Q: What is the target, and where does the binder sit?

A: It is a DUF7336 domain-containing protein from Actinomycetes. The site combines strands rich in aromatic residues with acidic loops. All structures and binding effects here are model predictions, and experiments might show otherwise.

Q: The target sequence is: MEAHILWHVRHARNLDGSPTEHRDPGGELLIDDEFDDVKLIGVYSSERSAESAIARASLREGFRDEPECFYFGTYTVDEDHWTDGFVSIPAGQGD

The starting 65-residue minibinder is: SPEEEEELFQLFAQTFIKVDILIRRAKSKEHKKELQQHMQIAIQLFQNEDIEGLRKLLEYVRKNQ

Round one makes the binder replacements E6T, F16L, R24E and R25M. Glu6 lies near target Asp37, Phe16 rests on Trp7 and Tyr75, Arg24 grazes Tyr71 and Phe72, and Arg25 pairs with target Asp24. Would binding be unaffected?

A: No, predicted binding drops. The variant has no reliable placement on the target, so contacts cannot explain why.

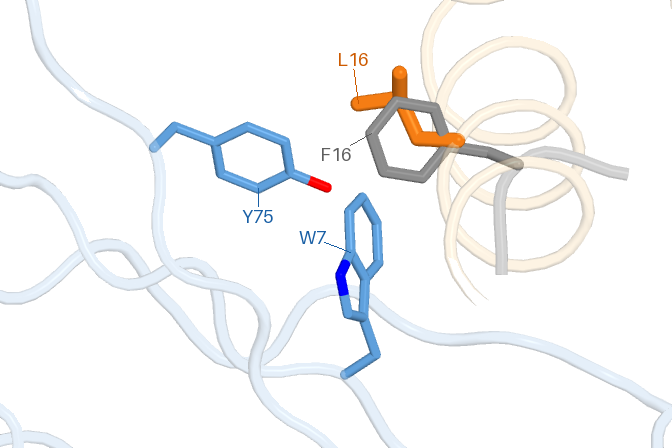
F16L beside target Trp7 and Tyr75, with the old side chain gray, the new one orange and target residues blue. Throughout, dashed lines are the polar contacts of just the one model drawn; only those that persist from model to model count as bonds in the text.

Q: Is the binder improved by F9I, Q10M, K18Y and D20F? Phe9 touches target Trp7, Gln10 hydrogen-bonds to Asp37 and Val38, Lys18 pairs with Asp32, and Asp20 hydrogen-bonds to Tyr71 and Tyr75.

A: It appears not; modelled binding worsens. No clear pose emerges, perhaps because polar links are sacrificed.

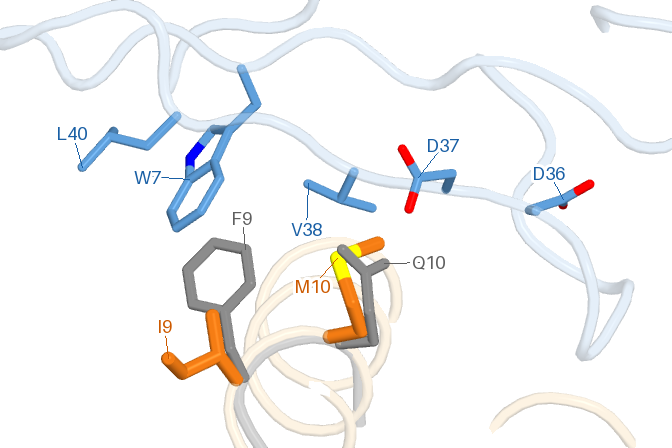
Q10M and F9I overlaid on the earlier pose, near target Trp7, Asp37 and Val38.

Q: How do D20F, R24Q, K33V and R62L alter recognition? Asp20 and Arg24 face target Tyr71, Lys33 has no steady partner, and Arg62 bonds to the target's Ile31 backbone.

A: Predicted recognition worsens, with no settled pose. Phenylalanine cannot accept aspartate's hydrogen bonds, which may contribute.

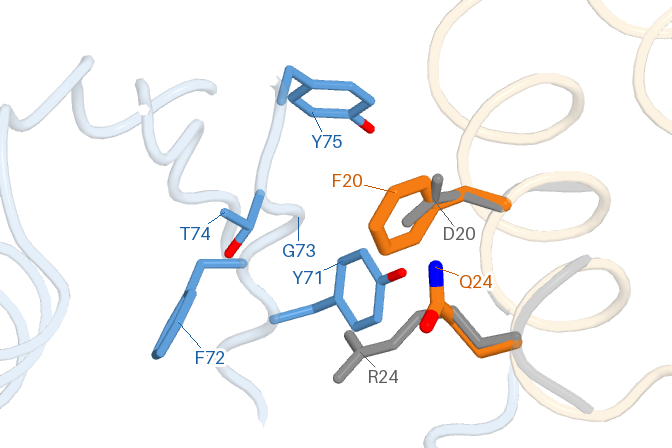
D20F and R24Q overlaid on the earlier pose, near target Tyr71, Phe72 and Tyr75.

Q: Do Q10E, I17L and R24L weaken the interaction? Gln10 bonds to target Asp37, Ile17 nestles among Trp7, Ile31, Val38 and Tyr71, and Arg24 skims Phe72.

A: Yes, the computed interaction weakens. Placement is uncertain, but glutamate may repel target Asp37, and leucine may fit the hydrophobic patch less well.

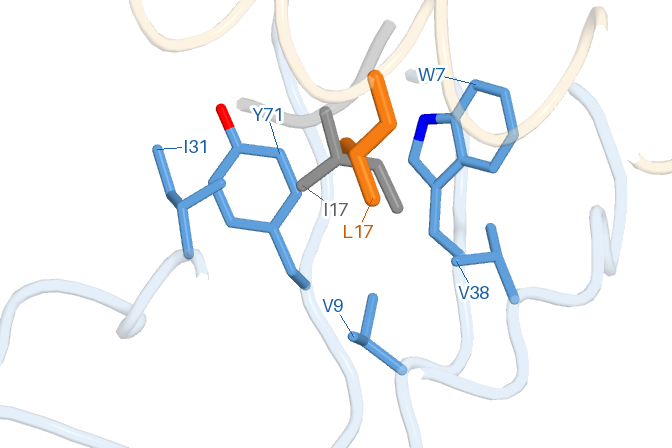
I17L among target Trp7, Ile31, Val38 and Tyr71.

Q: I'm considering ordering F9Y, R62K and Q65R. Phe9 meets target Trp7, Arg62 meets Ile31 and Asp32, and Gln65 brushes Asp32. Is binding better or worse than the incumbent's?

A: Worse; binding is expected to drop. With no dependable pose, the cause stays open.

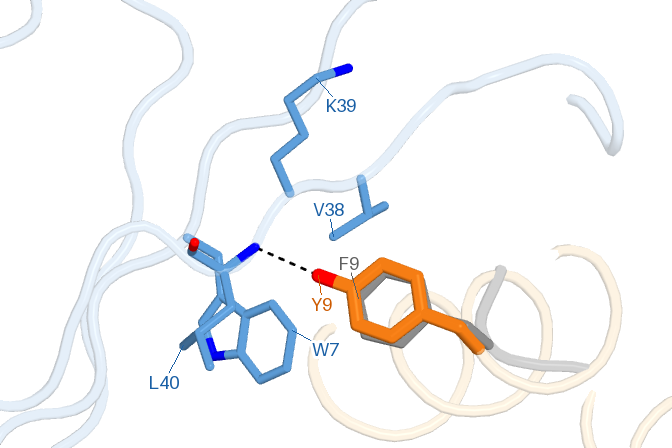
F9Y near target Trp7, Val38 and Leu40.

Q: Would a variant with E6H, A13W and R62H outcompete the incumbent? Glu6 neighbours target Asp37, Ala13 sits against Trp7 and Val38, and Arg62 reaches Ile31.

A: No, it is predicted to lose. It finds no convincing pose, and tryptophan may be too bulky for alanine's space.

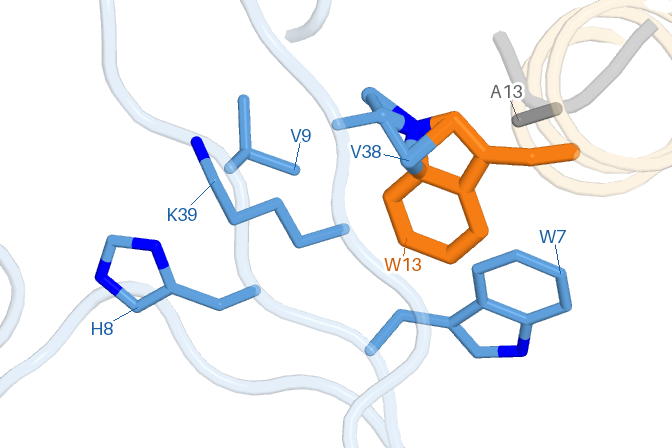
A13W beside target Trp7 and Val38.

Q: Is it true that F9Y, Q14F, D20W and Q65N leave binding unaffected? Phe9 touches target Trp7, Gln14 touches Ile31 and bonds to Asp36's backbone, Asp20 bonds to Tyr71 and Tyr75, and Gln65 grazes Asp32.

A: No, predicted binding falls. The pose is unresolved, but large rings may suit these hydrogen-bonding positions poorly.

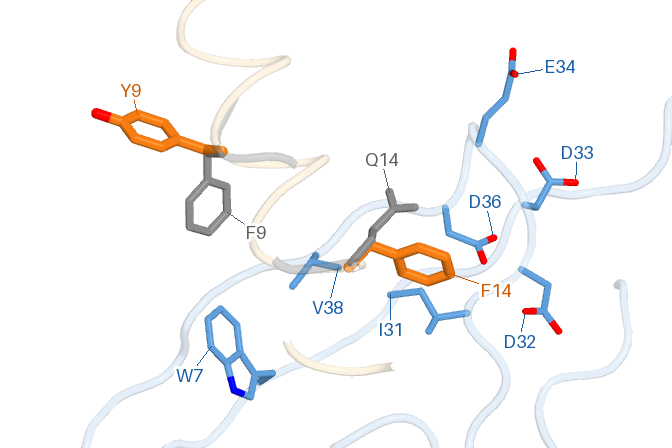
Q14F and F9Y overlaid on the earlier pose, near target Trp7, Ile31 and Asp36.

Q: Do D20L, R24T and R25N improve the binder? Asp20 and Arg24 face target Tyr71, while Arg25 meets target Asp24 and Glu28.

A: Apparently not; modelled binding worsens, without a trustworthy pose. Every hydrophobic replacement of Asp20 has accompanied a loss, suggesting its polarity matters, though none comes alone.

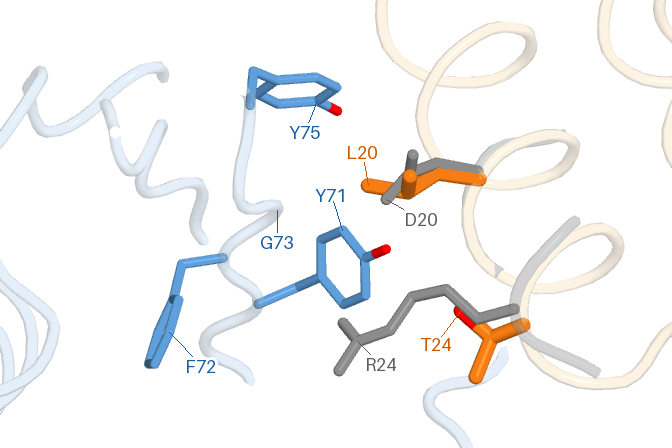
D20L and R24T overlaid on the earlier pose, near target Tyr71, Phe72 and Tyr75.

Q: How does recognition change with K18R, Q40E and R62M? Lys18 and Arg62 contact target Ile31 and Asp32, and Gln40 leans on Trp82.

A: Computed recognition worsens, and placement is unclear. Making the binder more negative may be unhelpful against this acidic site.

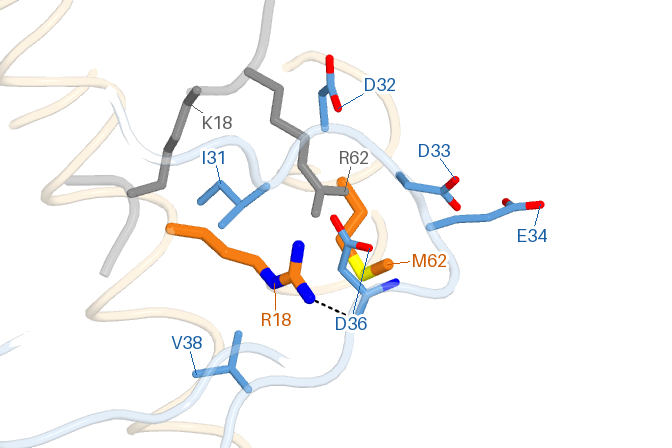
K18R and R62M near target Ile31, Asp32 and Asp33.

Q: Do Q14K, I41K and I43M weaken the interaction? Gln14 contacts target Ile31 and Asp36, while neither binder isoleucine has a steady partner.

A: No, the predicted interaction tightens greatly, and this becomes the incumbent. Lys14 lies against target Ile31, Asp33 and Val38 and hydrogen-bonds to the backbones of Asp32, Asp33 and Asp36. Met43 touches target His81, while Lys41 stays free. Binder Lys18 and Arg62 switch from target Asp32 to Asp33, which binder Leu58 also meets. Lysine's long chain and charged tip plausibly suit this acidic loop, though its contribution is not isolated.

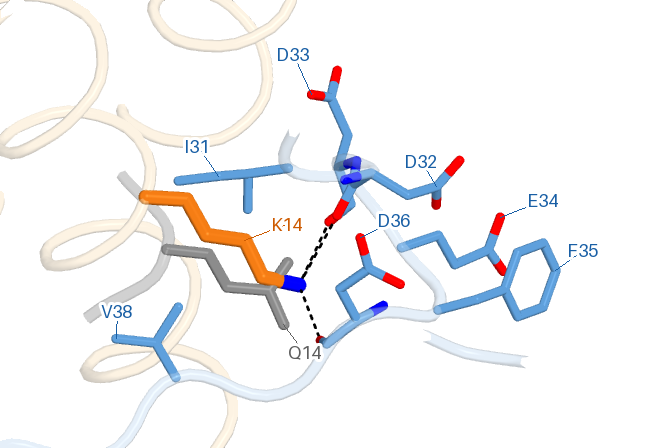
Q14K beside target Ile31, Asp32, Asp33 and Asp36.

Q: Should I order A13V, F16N, L58T and R62F on that background? Ala13 and Phe16 touch target Trp7, Leu58 rests on Asp33, and Arg62 pairs with that aspartate.

A: Predicted binding is far worse, with no reliable pose. Crowding at position 13, polarity at 16 or the lost salt bridge could each contribute.

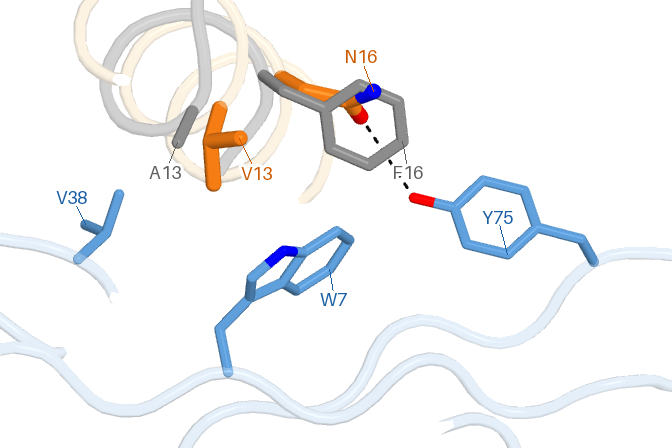
A13V and F16N near target Trp7, Val38 and Tyr75.

Q: Would F9M, I21K and L58K outcompete the incumbent? Phe9 contacts target Trp7, Ile21 contacts Glu28 and Tyr71, and Leu58 contacts Asp33.

A: No, the variant is expected to lose. Those contacts persist, Met9 adds target Leu40, and Lys21 pairs with Glu28 and bonds to Leu29's backbone. However, the pose shifts, and binder Lys14 and Lys18 lose backbone bonds to the acidic loop, possibly outweighing the gains.

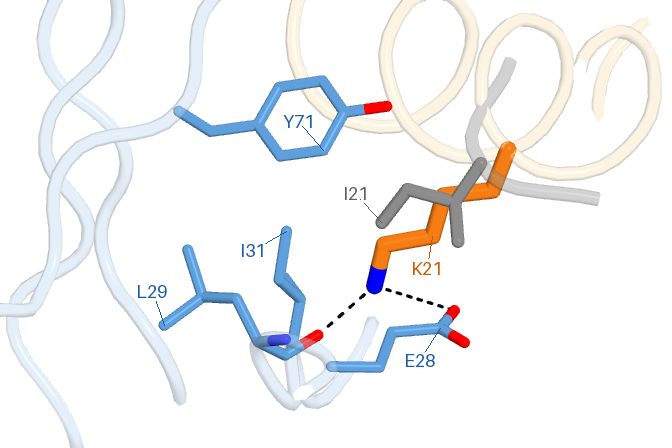
I21K near target Glu28, Leu29 and Tyr71.

Q: Would F16I, M43A and Q47F leave binding unaffected? Phe16 rests on target Trp7 and Tyr75, Met43 touches His81, and Gln47 brushes Trp82.

A: Yes, predicted binding is essentially unaffected, and the incumbent stays. Ile16 keeps only target Trp7, while Ala43 and Phe47 have no lasting contacts. Neither the ring at 16 nor Met43 therefore seems essential.

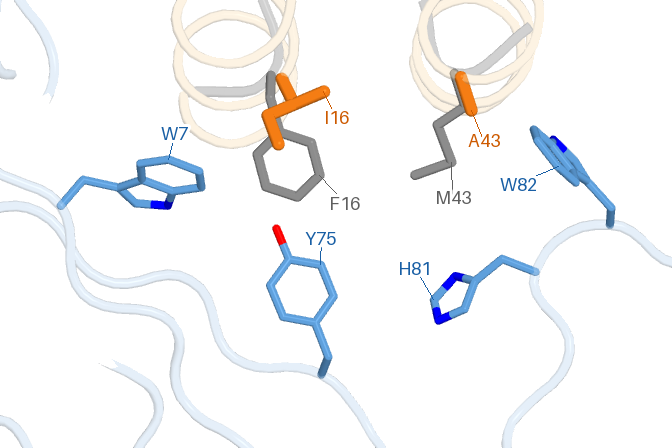
F16I and M43A near target Trp7, Tyr75 and His81.

Q: Is the binder improved by E6Y, I21Q and Q40D? Glu6 sits near the like-charged target Asp37, Ile21 touches Glu28 and Tyr71, and Gln40 now only skims the His81 loop.

A: It appears so; predicted binding improves, and all three carry forward. Tyr6 hydrogen-bonds to target Asp37, and Asp40 to target His81. Gln21 keeps isoleucine's contacts and adds hydrogen bonds with target Leu29 and Tyr71. Relieved repulsion and new polar links may share the credit.

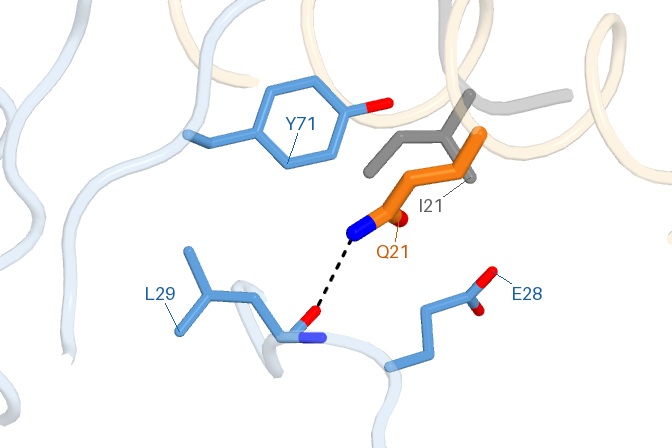
I21Q beside target Glu28, Leu29 and Tyr71.

Q: How do E7K, F12L, R24K and K29E alter recognition? Binder Glu7 and Lys29 lack steady partners, Phe12 grazes target Trp7, and Arg24 bonds to Phe72's backbone.

A: Modelled recognition improves, giving a new incumbent. Lys7 forms a salt bridge with target Glu34, and Lys24 bonds to target Tyr71 as well as Phe72. Binder Leu12 and Glu29 make no lasting contact. The charge reversal at 7 plausibly helps beside the acidic loop.

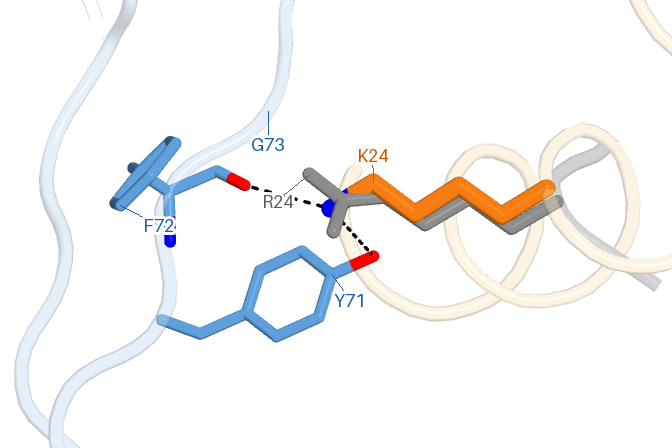
R24K beside target Tyr71 and Phe72.

Q: Do I23L, R25K and M39L weaken the interaction? Ile23 has no steady partner, Arg25 pairs with target Glu28, and Met39 touches Tyr75.

A: No, the computed interaction is essentially unchanged, so the incumbent remains. Lys25 preserves the salt bridge, while Leu23 and Leu39 make no steady contact. Either positive residue seems adequate at 25.

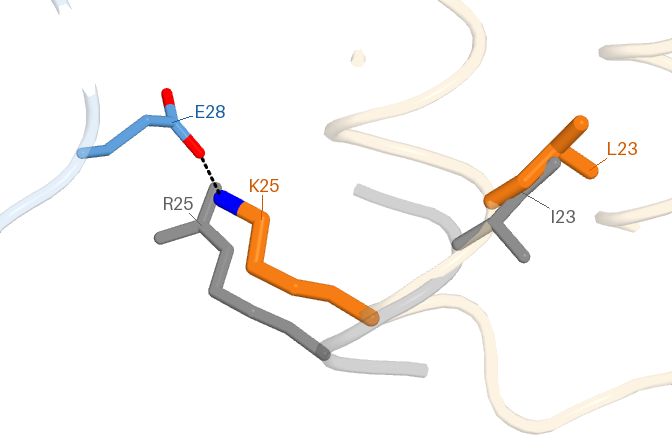
R25K and I23L with target Glu28.

Q: I'm weighing F9I, L11Y, R55S and L58Y. Phe9 touches target Trp7, Leu11 grazes Asp33, Arg55 pairs with Glu34, and Leu58 rests on Asp33. Is binding better or worse?

A: Far worse, by prediction. Tyr58 bonds to the target's Ile31 backbone and Tyr11 brushes Glu34, but Ile9 and Ser55 lose their partners, and binder Lys7 loses its salt bridge. Releasing target Glu34 and part of the packing on Trp7 probably outweighs the new bond.

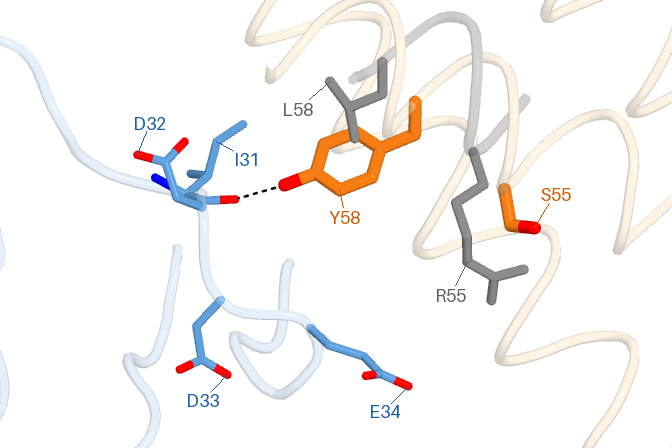
L58Y and R55S near target Ile31, Asp33 and Glu34.

Q: Which design is best overall?

A: The round fifteen design, predicted to bind far better than the start. It carries E6Y, E7K, F12L, Q14K, I21Q, R24K, K29E, Q40D, I41K and I43M.

Its sequence is: SPEEEYKLFQLLAKTFIKVDQLIKRAKSEEHKKELQQHMDKAMQLFQNEDIEGLRKLLEYVRKNQ

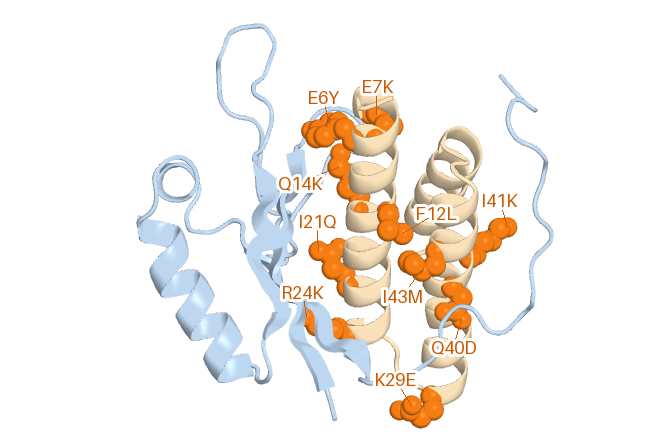
The final complex, with the target pale blue, the binder pale orange and side chains that differ from the start as orange spheres.

Q: What does this target want from a binder?

A: The predictions favor a first helix with a hydrophobic centre: Phe9, a small Ala13, a nonpolar residue at 16 and Ile17, covering the patch around target Trp7 and Val38. Hydrogen-bonding residues flank it, with Tyr6 and Gln10 facing target Asp37, and Asp20, Gln21 and Lys24 facing target Tyr71. On the second helix, Asp40 reaches target His81.

They also favor positive side chains along the acidic loop: Lys14 against its backbone, with salt bridges from binder positions 7, 18, 25, 55 and 62. They disfavor bulk at 13, hydrophobic residues at 20, and replacing Phe9, Gln10, Leu58 or Arg62. Because the replacements always come in groups, each single-position preference remains an inference.